Side-chain swaps in a nanobody against a Veillonella replication-associated protein

Target, a Veillonella replication-associated protein containing an ORF2/G2P domain: MRKRKIIKSKNMTEIYDSLFIRSYQGTGKKPRLPKRKPTAEEVKKNNLRMAKAKLRMLIDNNFREDDYYLTLTFKMELAPEESKKAIQKFVRDLRKQYKKAEKELKYIYIAEEKGRLHFHMLVNREIELTTAMMRKLWPYGFTEIKYYRGAAEDAIKMAEYFTKERTINEDEKNEPRVFKRTWVKSNNVQPPEAKVKILKATEWKREVNIPNGYYLDKDSYWEGINNAGYPFRFYRLIKIRGPMIE

Starting binder, a nanobody (VHH): QVQLQESGGGLVQPGGSLRLSCAASGFTRRTLGMSWVRQAPGEGREWVSYIEVADGGTYYADSVKGRFTIARDNVKNTLYLLMDSLKSDDTAVYYCARSSTISTNLENDDLYDVWGQGTQVTVSS

Co-folded model of the target and the binder:
Amino acid sequence: MRKRKIIKSKNMTEIYDSLFIRSYQGTGKKPRLPKRKPTAEEVKKNNLRMAKAKLRMLIDNNFREDDYYLTLTFKMELAPEESKKAIQKFVRDLRKQYKKAEKELKYIYIAEEKGRLHFHMLVNREIELTTAMMRKLWPYGFTEIKYYRGAAEDAIKMAEYFTKERTINEDEKNEPRVFKRTWVKSNNVQPPEAKVKILKATEWKREVNIPNGYYLDKDSYWEGINNAGYPFRFYRLIKIRGPMIE
Amino acid sequence: QVQLQESGGGLVQPGGSLRLSCAASGFTRRTLGMSWVRQAPGEGREWVSYIEVADGGTYYADSVKGRFTIARDNVKNTLYLLMDSLKSDDTAVYYCARSSTISTNLENDDLYDVWGQGTQVTVSS
């Protein structure tokens, strides 16, 4: 049997096909599937792919065009615990500003620890963020705010950049990490719900069906062995967008 | 695309006044702020003043605070710099610049992605 997992966000749909054994009918031997033990390197790559997928779906499902992309920097290096307190206080104070406007704050932030620590943060646009407000909320250094473009490429590239930075540091763990998680988010930032289909066919064709309004991200296509040792396939469909009118 | 053109420069005596204008065409909602930046002969660029689109907030370098006023006319899409009590140290080419980014580091030239050609201001010694 084949399990098809479908994850749909605003700008993309991602398809995971895996072989699996459904529970026995109680009649005899377990069906045999092509299975092998994955190498340590394959497991490492699979874990990285899963982390990238989770992050890009959090981004694309929860943030839209003209939401805020923040960079928060320090003028002077702080002790690790003081840096943590700074971003935590910033989030609390920003939430107070949203509450005053009767809006809920959505955020995801990532610490970049290579070089001088700084933060990258996505924030939903429900209030106007201004230079004056940022000077009050972030006194530790500079802030920069850009509009988030809201395209599929942005979520994909951000997820790749931030998970890649952590992977490089795995082999160079001479420096203690201040932040153990790759990202920190508000509770109202959730991944899209997955749809799961069970298919009788045990094989898939390399050519994929492309629904109306989508195109195949050819660079996304991957076949391999999952962490359980079963064959799997992945591909991404990107939603076709019309021209923007400004 | 956004295009910027400065005007209103010229020769003035110390203590005098000038008004610079910056005509903007092709404005988009991605324009988040505008600045005046000046460059004296043989020197680097010096940030002068900034106005933020969202709240109309104005910011000034210490060297011009109290003497210069930045203003924007949304109907004409024109940025102004009103310069009073001019000094010889104010002699420079004045550039109008636009940002598609909000930043608390207003002196960083990389904040500004569109620049005008500049207008010469000369304060006689």
């Amino acid at each position: 049997m084949r399990k098809r997992k479908i994850i749909k966000s605003k700008n993309m749909t991602e398809i995971y096909d895996s072989l699996f054994i459904r529970s026995y009918q109680g009649t005899g031997k377990k069906p045999r599937l092509p299975k092998r033990k994955p190498t340590a390197e394959e497991v490492k790559k699979n874990n990285l792919r899963m982390a990238k997928a989770k992050l890009r779906m959090l981004i694309d499902n929860n943030f839209r065009e003209d939401d805020y992309y923040l960079t928060l920097t320090f003028k002077m290096e702080l002790a690790p615990e003081e840096s943590k307190k700074a971003i935590q206080k910033f989030v609390r104070d920003l939430r107070k500003q949203y509450k005053k406007a009767e809006k809920e704050l959505k955020y995801i932030y990532i610490a970049e620890e290579k070089g001088r620590l700084h933060f990258h943060m996505l924030v939903n646009r429900e209030i106007e963020l201004t230079t004056a407000m940022m000077r009050k909320l972030w006194p530790y250094g500079f802030t920069e705010i850009k509009y988030y473009r809201g395209a599929a490429e942005d979520a994909i590239k951000m997820a790749e950049y931030f998970t890649k930075e952590r992977t490089i540091n795995e082999d160079e763990k001479n420096e203690p990490r201040v932040f153990k998680r790759t990202w920190v988010k508000s509770n109202n930032v959730q991944p899209p719900e997955a749809k799961v289909k069970i298919l009788k066919a045990t094989e898939w064709k390399r050519e994929v069906n492309i629904p109306n309004g989508y195109y195949l991200d050819k660079d996304s296509y991957w076949e391999g062995i999952n962490n359980a040792g079963y064959p799997f396939r992945f591909y991404r469909l990107i939603k076709i967008r019309g021209p923007m009118i400004e | 695309q956004v295009q910027l053109q400065e005007s209103g420069g010229g020769l003035v005596q110390p203590g005098g006044s000038l008004r610079l204008s910056c005509a903007a065409s092709g404005f988009t909602r991605r324009t988040l702020g505008m600045s005046w930046v000046r460059q004296a002969p043989g020197e680097g660029r010096e940030w002068v003043s900034y106005i933020e689109v969202a709240d109309g907030g104005t910011y000034y370098a210490d060297s011009v605070k109290g003497r210069f006023t930045i203003a924007r006319d949304n109907v004409k899409n024109t940025l102004y710099l009103l310069m009073d009590s001019l000094k010889s140290d104010d002699t420079a080419v004045y550039y109008c610049a636009r940002s598609s980014t909000i930043s608390t580091n207003l002196e960083n030239d990389d904040l500004y992605d569109v620049w005008g050609q500049g207008t010469q201001v000369t304060v006689s010694s």

The site centres on a target strand running from F142 to Y148, where the binder's CDR3 loop makes backbone hydrogen bonds. CDR2 meets target T130 and the helix carrying T131 and R135, while CDR1 reaches target Y147 and the acidic pair E65 and D66. Residues are numbered sequentially along each chain, not by an antibody scheme. All structures and binding outcomes here come from computation, not experiment. Each design is compared with its parent, the best design so far.

1. The first design combines E107->P and L111->H in CDR3, where neither original residue keeps a steady contact with the target. It is predicted to bind far more tightly and becomes the parent. P107 makes no lasting contact and H111 only grazes target E144, although binder L32 now meets target K146 and binder T104 meets target T131. Proline may stiffen the loop in a useful shape, but the effects of the swaps cannot be separated.

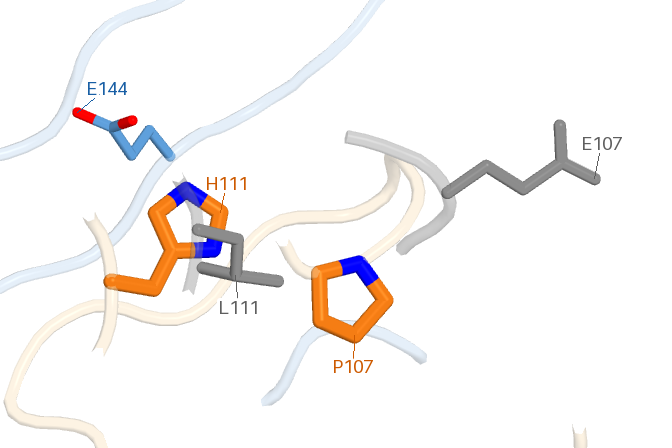
E107->P and L111->H with target E144, showing old side chains in gray, new ones in orange and target residues in blue. Only one of the repeated predictions is pictured each time, with dashes for its possible hydrogen bonds; the discussion ignores those that don't recur across predictions.

2. T104->R replaces a CDR3 threonine that rests against target T131, M134 and R135 and hydrogen-bonds to the T143 backbone. Predicted binding is much weaker, so T104 stays. The arginine reaches the backbone of target W138 and G141, but gives up T131 and M134 and puts a positive charge beside R135. Repulsion and lost packing probably outweigh the new hydrogen bonds.

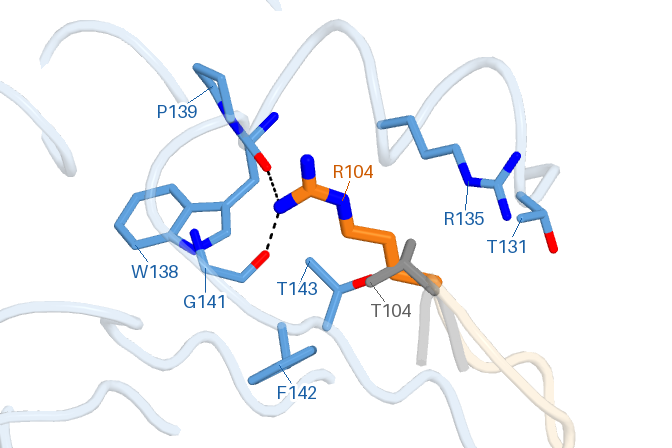
T104->R among target T131, R135, W138, G141 and T143.

3. In CDR2, E52->M changes a glutamate that lies against target T130 and T131 and hydrogen-bonds to both the backbone and side chain of T131. This design is predicted to bind far more weakly and is set aside. Methionine keeps the packing but neither hydrogen bond, which suggests that this spot needs a good acceptor.

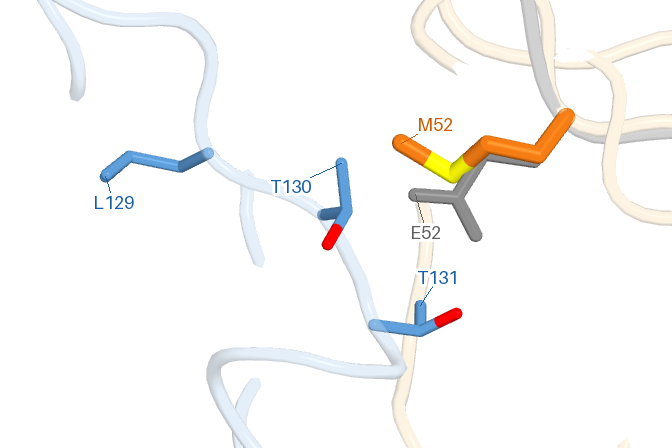
E52->M beside target L129, T130 and T131.

4. T31->L alters a CDR1 residue that only brushes target Y147. The design is predicted to bind more tightly, and L31 is carried forward. Leucine touches Y147 just as lightly, but its neighbours shift: binder L32 gains target I145, and binder R30 trades its salt bridges with target E65 and D66 for contact with the like-charged R125. These contacts do not clearly explain the gain, which may come from loop shape.

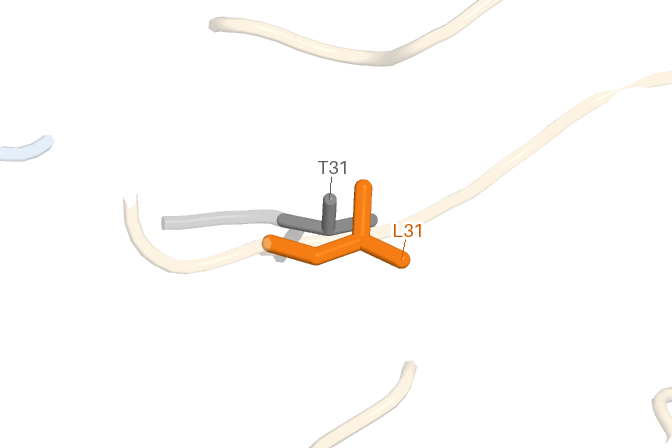
T31->L, with no target residue near enough to draw.

5. I102->V and S103->D come together in CDR3. I102 sits against target T131 and I145 and pairs with the I145 backbone, while S103 hydrogen-bonds to the backbone of target T143. The pair is predicted to bind more weakly, and neither swap is kept. Valine holds I145 but no longer reaches T131, and aspartate loses the serine's hydrogen bond while lying near the target's acidic E144. Either change could be responsible.

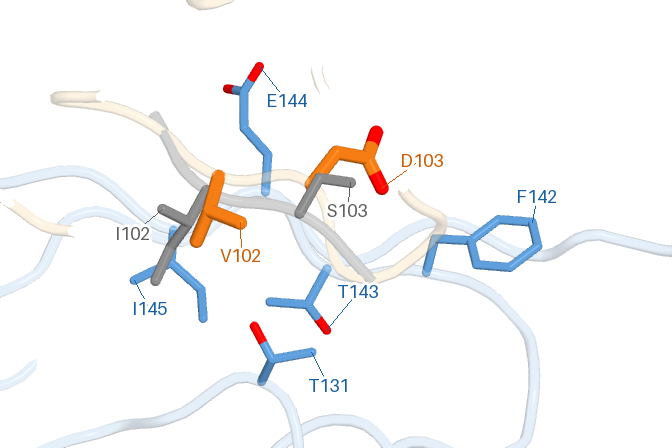
I102->V and S103->D with target T131 and F142 through I145.

6. D55->E lengthens a CDR2 side chain that leans on target T130. The model predicts much weaker binding, and the parent stands. Glutamate scarcely reaches T130, and binder E52 loses its packing there too. Since the charge is unchanged, the extra length probably spoils a close fit.

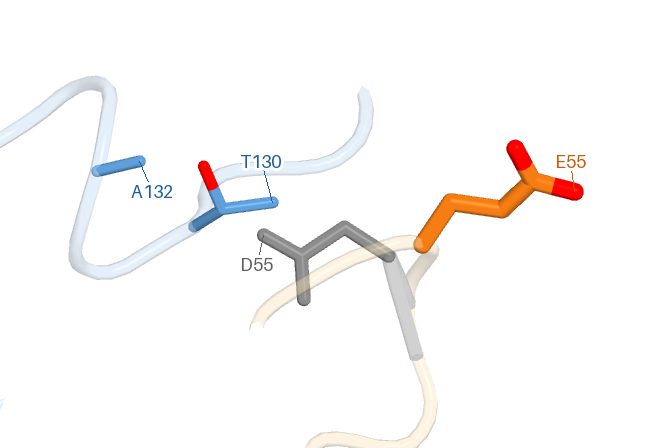
D55->E near target T130 and A132.

7. Y59->M replaces a CDR2 tyrosine that, in the parent, lies against target R135 and hydrogen-bonds to it. Predicted binding is about the same, and Y59 is retained. Methionine makes only glancing contact with R135, so the tyrosine's interactions there seem to add little in this parent.

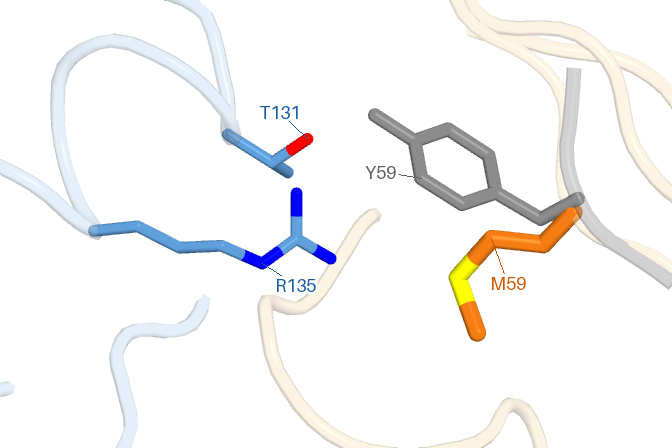
Y59->M with target T131 and R135.

8. T101->V exchanges a hydroxyl for a methyl on a CDR3 residue lying against target E144 and K146. The design is predicted to bind far more weakly and is dropped. Valine touches the same residues, so the contacts do not account for the loss. A hydroxyl may simply suit these charged neighbours better.

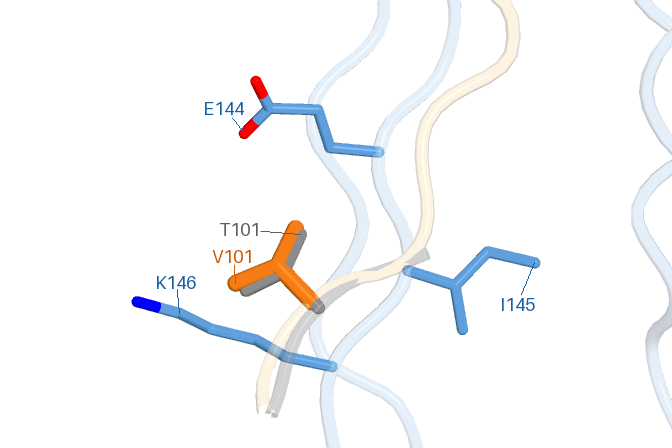
T101->V alongside target E144, I145 and K146.

9. R29->F in CDR1 accompanies A54->G in CDR2. R29 forms salt bridges with target E65 and D66, and A54 touches target E128. Much weaker binding is predicted, leaving the parent unchanged. The variant cannot be placed reliably on the target, so its contacts are unknown. Losing the positive charge by the acidic pair is a plausible cause, but glycine also removes a methyl group and may loosen CDR2.

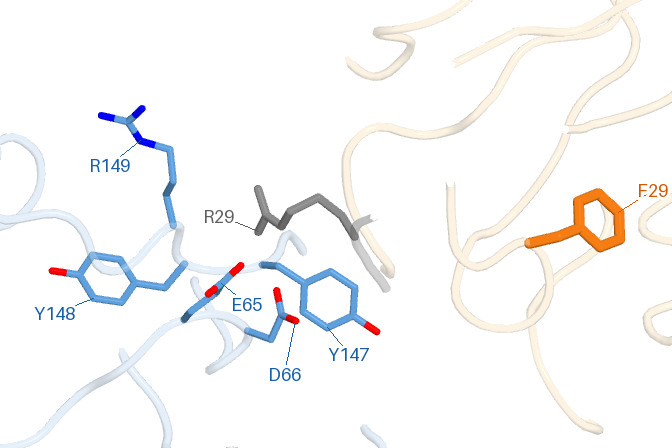
R29->F laid onto the parent's pose, near target E65, D66 and Y147 through R149.

10. I102->D puts an acid in place of the CDR3 isoleucine that contacts target T131 and I145. This design is predicted to bind far more weakly, and I102 stays. No dependable model of the complex emerges. The likely cost is stripping water from a charged group where a hydrocarbon used to fit.

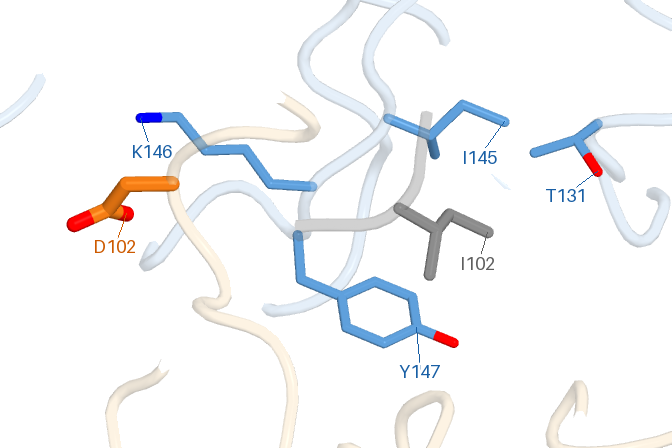
I102->D laid onto the parent's pose, with target T131 and I145 through Y147.

11. S99->L enlarges a residue near the start of CDR3 that has no persistent target contact. Tighter binding is predicted, making this design the parent. Leucine also stays clear of the target, while binder Y59 gains a hydrogen bond to target T131. The benefit is presumably indirect, perhaps through packing within the nanobody that supports its loops.

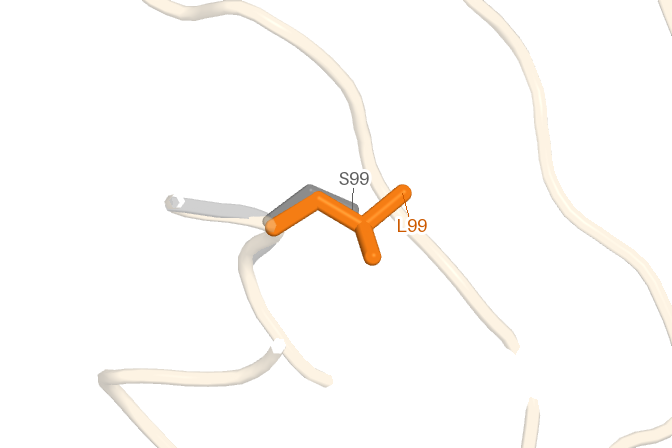
S99->L, with no target residue within drawing range.

12. L32->I moves the branch point of a CDR1 side chain that rests on target K146 and Y147. The design is predicted to bind about as tightly as the parent, which keeps L32. Isoleucine holds those contacts and adds target I145, while binder H111 settles against target E144. Either hydrophobic shape appears to serve.

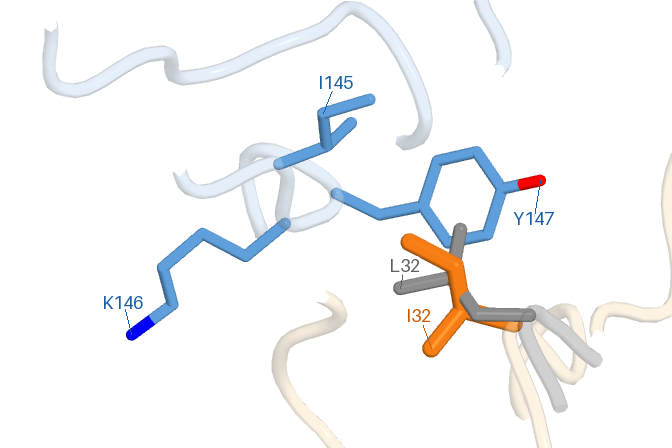
L32->I over target I145, K146 and Y147.

13. L31->T restores the starting CDR1 residue, and E52->D shortens the CDR2 acid. L31 grazes target Y147, while E52 touches and hydrogen-bonds to target T131. The combination is predicted to bind more weakly and is not kept. T31 on the binder has no steady contact, and D52 keeps the hydrogen bonds but shifts its packing to target T130. Binder R29 also loses its salt bridge to target E65. Given design 4, the reversal at position 31 could explain the loss, so the effect of D52 remains open.

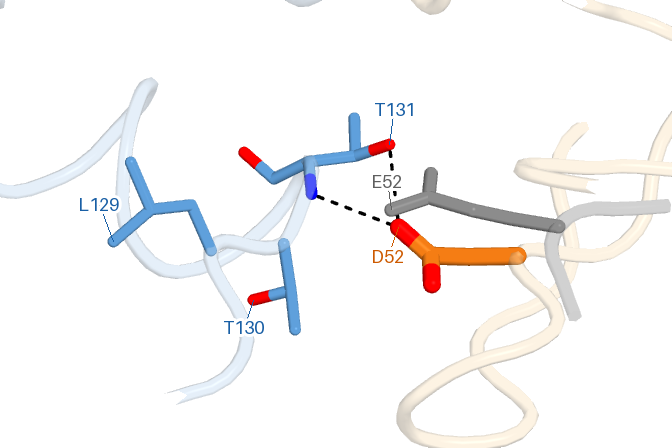
E52->D next to target L129, T130 and T131.

14. R30->N replaces a CDR1 arginine that contacts target D66, R125 and Y147, with a salt bridge to E128 and a hydrogen bond to Y147. Predicted binding hardly changes, and R30 remains. Asparagine still meets target R125 and Y147 and hydrogen-bonds to D66. Relief from repulsion by R125 may offset the lost salt bridge.

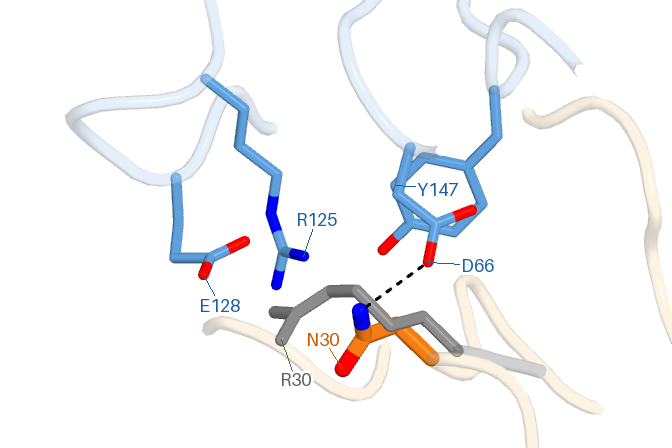
R30->N among target D66, R125, E128 and Y147.

The best design overall is design 11, which carries T31->L, S99->L, E107->P and L111->H and is predicted to bind far more tightly than the start. In its model, binder H111 hydrogen-bonds to target E144.

Final binder: QVQLQESGGGLVQPGGSLRLSCAASGFTRRLLGMSWVRQAPGEGREWVSYIEVADGGTYYADSVKGRFTIARDNVKNTLYLLMDSLKSDDTAVYYCARLSTISTNLPNDDHYDVWGQGTQVTVSS

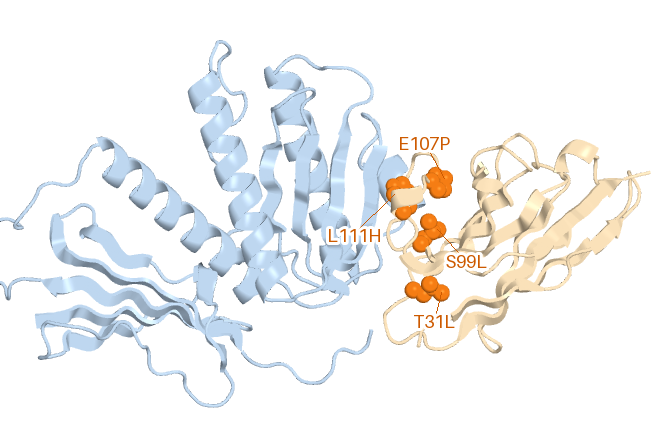
The final complex, with the target in pale blue, the binder in pale orange and side chains that differ from the start as orange spheres.

Against this target, the predictions favor a CDR3 that pairs its backbone with target T143 and I145, using a small polar residue at binder position 101, a hydrophobic one at 102 and a compact, uncharged one at 104. In CDR2 they favor a hydrogen-bond acceptor at 52 for target T131 and a short aspartate at 55 against target T130. Binder R29, facing target E65 and D66, and binder S103 look worth keeping, although neither is changed alone. Binder positions 30, 32 and 59 tolerate the alternatives tried.

The predicted gains come from binder positions at or beyond the edge of the interface: leucines at 31 and 99, and P107 together with H111. The changes to avoid are a long positive side chain beside target R135, an acid at binder position 102, a longer acid at 55, and nonpolar replacements at 52 or 101.